Biochemist: The target is a bacterial CopG family transcriptional regulator.

Target sequence: MPTKSTKQEKNEKKYSNNIYVSPEPRKKLEEIVTEIGYKNGKVMAASAFVRYLIENYGEQAKKKILNNG

Starting antibody Fv, numbered sequentially along each chain: VH: QVQLVESGGGVVQPGRSLRLSCAASGFTSSSSFNHWVRQAPGKGLEWVAVITYSTKTEYYTDSVKGRFTISRDNSKNTLYLQMNTLRAEDTAVYYCARQELRRSKYIIILYEVWGKGTTVTVSS VL: DIQMTQSPSSLSASVGDRVTITCRASQSIRRLLNWYQQKPGKAPKLLIYAADTLPSGVPSRFSGSGSGTDFTLTISSLQPEDFATYYCQQDLKYPWTFGGGTKVEIK

Structural biologist: All the structures and binding outcomes here are computed, and none is measured.

Biochemist: The first round is VH S31V, in CDR-H1, where the serine rests against target T34. What happens?

Structural biologist: Predicted binding is stronger, and V31 enters the parent sequence. Valine keeps T34 and also meets target E30 and E31, probably because its branched side chain covers more of the helix. The gain comes even though VH R103 loses its salt bridge to E30.

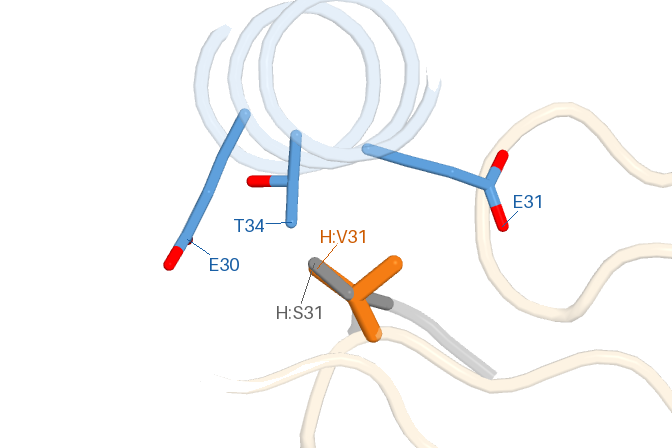
VH S31V is shown with target E30, E31 and T34, with the old side chain in gray, the new one in orange and target residues in blue. The close-ups each come from a single predicted structure, whose polar contacts are dashed; the text goes by what most predictions agree on, which may be fewer bonds.

Biochemist: VL L92 in CDR-L3 has a backbone hydrogen bond to target K39. What does L92Q do?

Structural biologist: Predicted binding is about the same, so leucine stays. Glutamine only grazes K39, and VL L32 loses contact with target Y38. Meanwhile VL R30 and R31 gain hydrogen bonds to the backbone of target K39 and Y38, respectively, which may offset the losses.

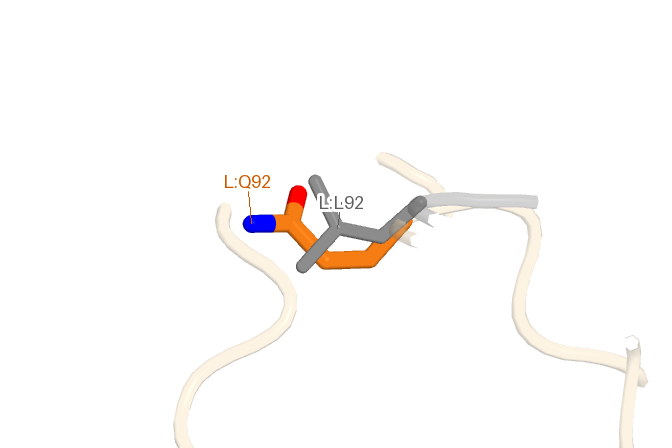
VL L92Q is shown with no target residue near enough to be drawn.

Biochemist: In CDR-H2, VH S54 lies against target K27, K28 and E31, and its backbone hydrogen-bonds to E31. How does S54Y fare?

Structural biologist: There is no real change in predicted binding, and the parent sequence keeps serine. Tyrosine has the same neighbours and the same backbone bond, so the site appears to have room for a ring without rewarding it here.

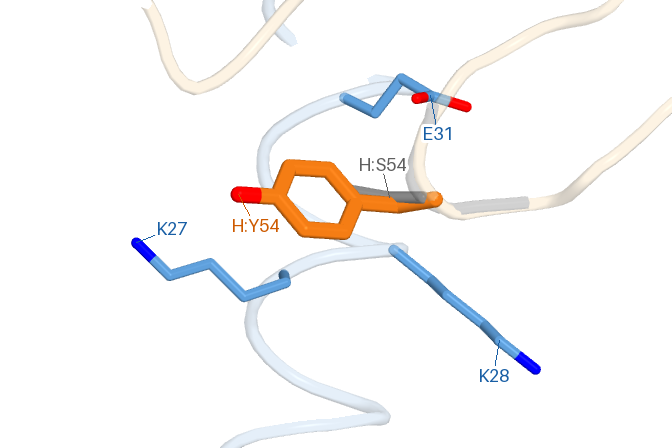
VH S54Y is shown with target K27, K28 and E31.

Biochemist: VH T52, in the same loop, just brushes target E31. What about T52K?

Structural biologist: Lysine makes predicted binding stronger and is carried forward. It forms a salt bridge with target E35. The likely reason is that a long, positively charged side chain can reach a carboxylate that the short threonine cannot.

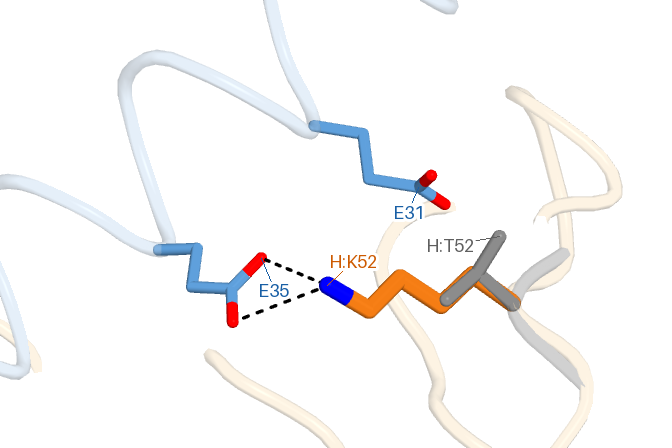
VH T52K is shown with target E31 and E35.

Biochemist: VL R30 in CDR-L1 hydrogen-bonds to target N40 and to the backbone of K39. What comes of R30K?

Structural biologist: Predicted binding holds level, and arginine remains. Lysine keeps the bond to N40 but gives up the one to K39, which suggests that the latter adds little.

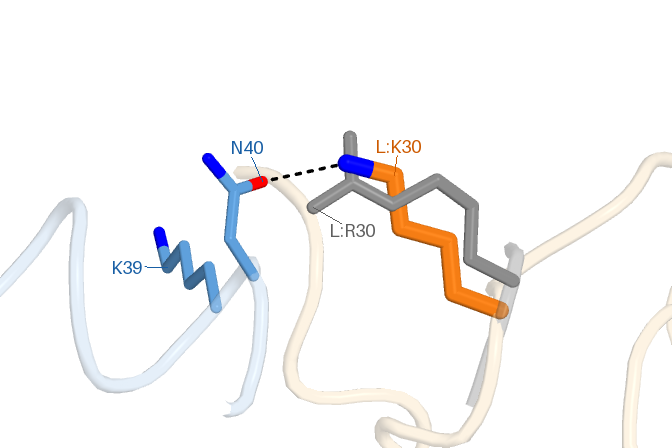
VL R30K is shown with target K39 and N40.

Biochemist: This round is VH L110M, in CDR-H3, where leucine sits against target Y38.

Structural biologist: Predicted binding is essentially unchanged, so L110 stays. Methionine also lies against Y38. Either hydrophobic side chain seems able to cover that part of the tyrosine.

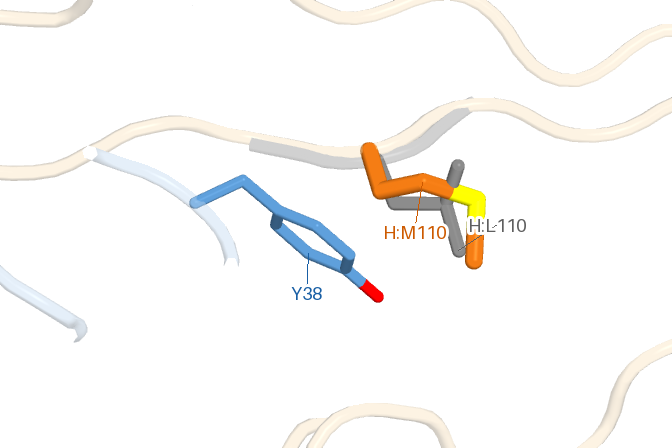
VH L110M is shown with target Y38.

Biochemist: VH I108, also in CDR-H3, contacts target T34, G37, Y38 and V43. What is the effect of I108A?

Structural biologist: Predicted binding is weaker, and the parent sequence retains isoleucine. Alanine reaches only Y38. VH R103 moves off target V43, meeting T34 and hydrogen-bonding to the backbone of M44 instead. Glycine has no side chain, so G37 probably leaves a hollow in the helix surface that isoleucine fills and a lone methyl group cannot.

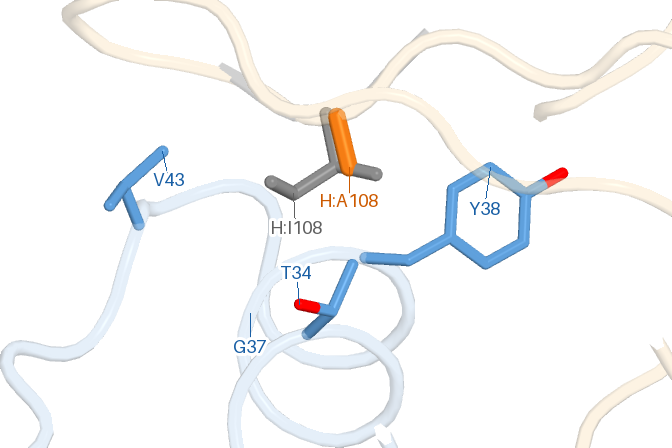
VH I108A is shown with target T34, G37, Y38 and V43.

Biochemist: VL R31 in CDR-L1 has no lasting contact with the target. How does R31S turn out?

Structural biologist: It leaves predicted binding about where it was and is not adopted. Serine makes no consistent contact either, so the arginine's length and charge appear to matter little here.

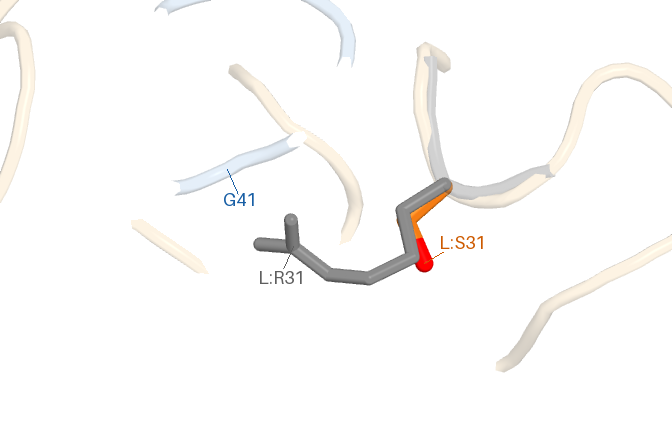
VL R31S is shown with target G41.

Biochemist: Back at VH I108, with its contacts to target T34, G37, Y38 and V43, what does I108V do?

Structural biologist: Predicted binding is much the same, and isoleucine stays. Valine holds on to T34, G37 and Y38, while both it and VH R103 lose touch with V43. Set beside alanine, this suggests that filling the space at T34 and G37 matters more than reaching V43.

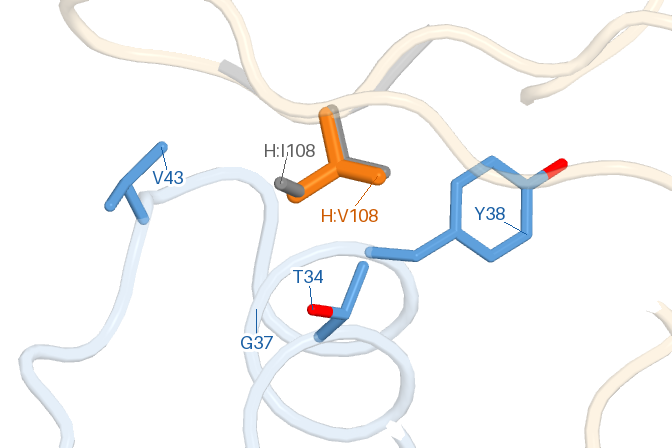
VH I108V is shown with target T34, G37, Y38 and V43.

Biochemist: VH Y53 in CDR-H2 hydrogen-bonds to target E31 through its backbone. What happens with Y53N?

Structural biologist: Predicted binding shows no appreciable change, so tyrosine remains. Asparagine makes the same bond. A main-chain interaction can survive a very different side chain, provided the loop keeps its shape.

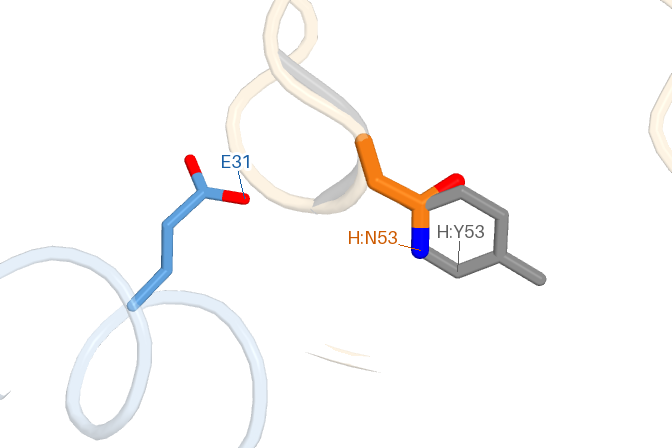
VH Y53N is shown with target E31.

Biochemist: VH F33 in CDR-H1 lies against target E31 and E35. What about F33R?

Structural biologist: With arginine, predicted binding is weaker, and F33 is kept. The arginine forms a salt bridge with E35, but it loses the contact with E31 and brings its positive charge close to target K39. Repulsion and the loss of the ring's packing may both contribute. VH K52 already pairs with E35, so another positive partner may have little to add.

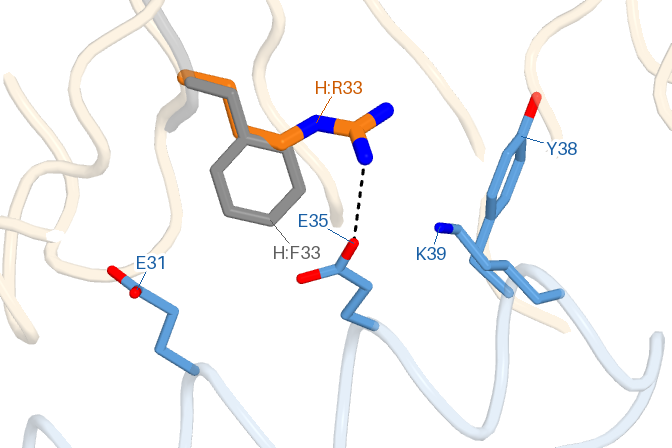
VH F33R is shown with target E31, E35, Y38 and K39.

Biochemist: This round combines VH K52T and VH I107T. K52 has the salt bridge to target E35, and I107 in CDR-H3 only skims target G41 and V43.

Structural biologist: The pair gives weaker predicted binding, and neither replacement is kept. T52 merely brushes E31, and T107 grazes only V43. VH Y106 loses its backbone-to-backbone hydrogen bond with V43, while VH R103 gains a bond to the backbone of target M44. Losing the salt bridge is a plausible cause, given the earlier T52K round, but the change in CDR-H3 could also contribute.

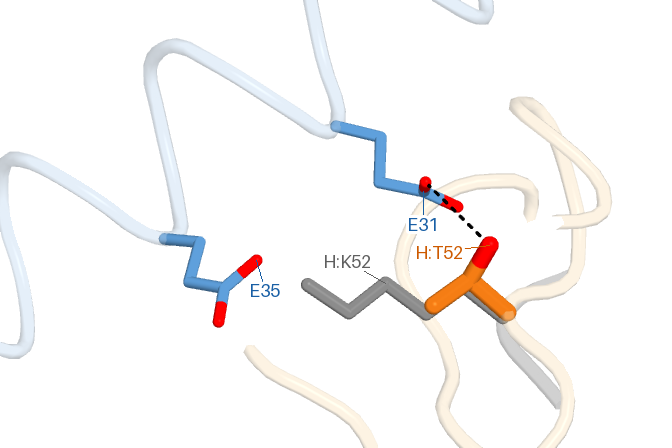
VH K52T is shown with target E31 and E35.

Biochemist: What about VH Y53F together with VH S54Y? Both existing residues make backbone hydrogen bonds to target E31, and S54 also rests against K27, K28 and E31.

Structural biologist: Predicted binding is stronger, and both replacements join the parent sequence. F53 and Y54 keep the same contacts as before, so the contacts do not explain the gain. S54Y alone made no difference in an earlier parent sequence lacking K52, and Y53F has not been tried alone, so neither can take the credit by itself.

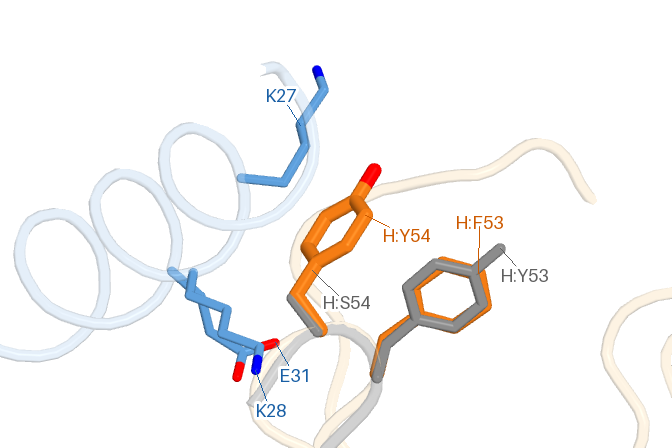
VH Y53F and S54Y are shown with target K27, K28 and E31.

Biochemist: Now take VH F53Y with VH T55I. F53 has its backbone bond to target E31. T55, also in CDR-H2, sits against target K28 and I32 and hydrogen-bonds to E31 through both backbone and side chain.

Structural biologist: Here predicted binding is weaker, so F53 and T55 stay. Both backbone bonds survive, and I55 still meets K28 and I32, but isoleucine has no hydroxyl to offer E31. VH L101 also loses contact with target E35. The missing hydrogen bond may be responsible, though this round also undoes part of the preceding gain's pair of replacements, and the effects cannot be separated.

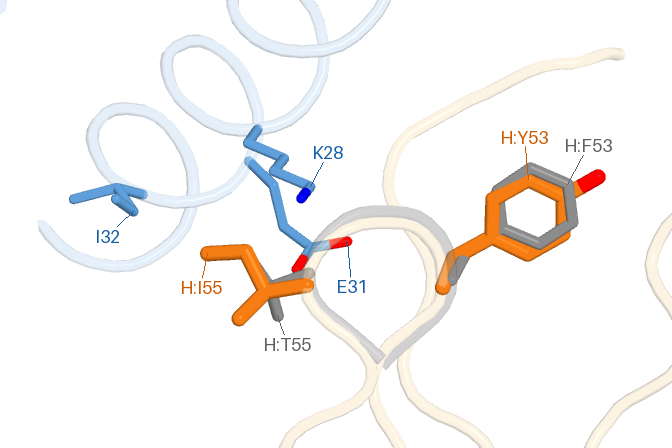
VH F53Y and T55I are shown with target K28, E31 and I32.

Biochemist: In CDR-H1, VH S32 lightly touches target E31, and VH F33 lies against E31 and E35. How do S32A and F33M do together?

Structural biologist: They make predicted binding weaker and are both dropped. A32 touches E31 as lightly as serine does, whereas M33 has no persistent contact with the target. Along with F33R, this suggests that a flat, rigid ring suits this spot better than a flexible chain, although an effect of S32A cannot be excluded.

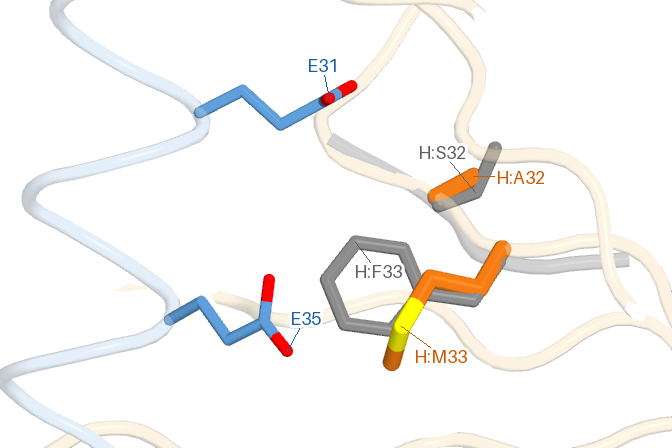
VH S32A and F33M are shown with target E31 and E35.

Biochemist: Consider VH Y54R with VH I107F. Y54 contacts target K27, K28 and E31 and has its backbone bond to E31, while I107 skims target G41 and V43.

Structural biologist: Predicted binding comes out weaker, and the parent sequence stands. R54 keeps its contacts with K27 and E31, including the backbone bond, and adds a salt bridge to target E30 and a hydrogen bond to the backbone of K27. However, it loses K28, and VH V31 loses E30. F107 only skims G41 and V43, like isoleucine. The lost packing may outweigh the new polar bonds, but either replacement could be the cause.

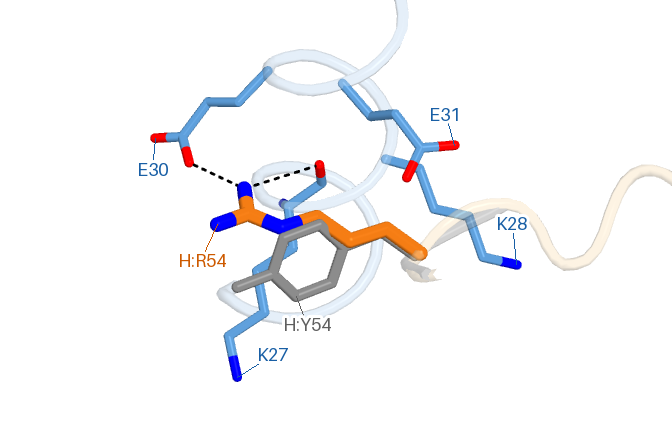
VH Y54R is shown with target K27, K28, E30 and E31.

Biochemist: Which design is best overall?

Structural biologist: It is the one carrying VH S31V, T52K, Y53F and S54Y, with VL unchanged. Its predicted binding is far stronger than that of the starting design, and its interface is modelled with confidence.

Final sequence: VH: QVQLVESGGGVVQPGRSLRLSCAASGFTSSVSFNHWVRQAPGKGLEWVAVIKFYTKTEYYTDSVKGRFTISRDNSKNTLYLQMNTLRAEDTAVYYCARQELRRSKYIIILYEVWGKGTTVTVSS VL: DIQMTQSPSSLSASVGDRVTITCRASQSIRRLLNWYQQKPGKAPKLLIYAADTLPSGVPSRFSGSGSGTDFTLTISSLQPEDFATYYCQQDLKYPWTFGGGTKVEIK

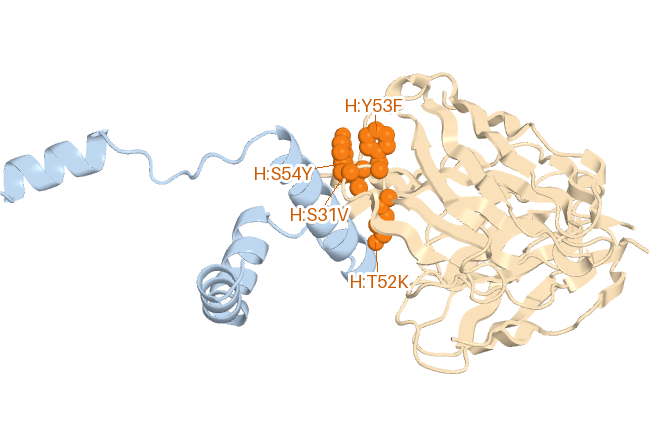
The whole final complex is shown with the target in pale blue, the binder in pale orange and the side chains that differ from the start as orange spheres.

Biochemist: So what does this target want from a binder?

Structural biologist: The predictions favor close packing along the helical surface from target K27 to N40, with well-placed polar partners. That means a small branched hydrophobic residue at VH 31 against E30, E31 and T34, an aromatic ring at VH 33, and lysine at VH 52 to pair with E35. Target E31 takes backbone hydrogen bonds from VH 53 to 55, where F53 and Y54 are favored as a pair and T55 adds its hydroxyl.

Further along, VH 108 needs the bulk of isoleucine or valine to fill the space by target T34, G37 and Y38. VH L101, VH L110, VL L32 and VL Y49 also surround Y38, and VH Y106 bonds to the backbone of V43, though of these only position 110 is varied, and it accepts methionine. The replacements tried at VL 30, 31 and 92 make little difference.

The predictions argue against shrinking VH 108 to alanine or putting a positive charge at VH 33, near target K39. Less certainly, they discourage removing the hydroxyl at VH 55 or placing arginine at VH 54. A new salt bridge is favored where it adds to the existing contacts, but it does not appear to make up for lost packing.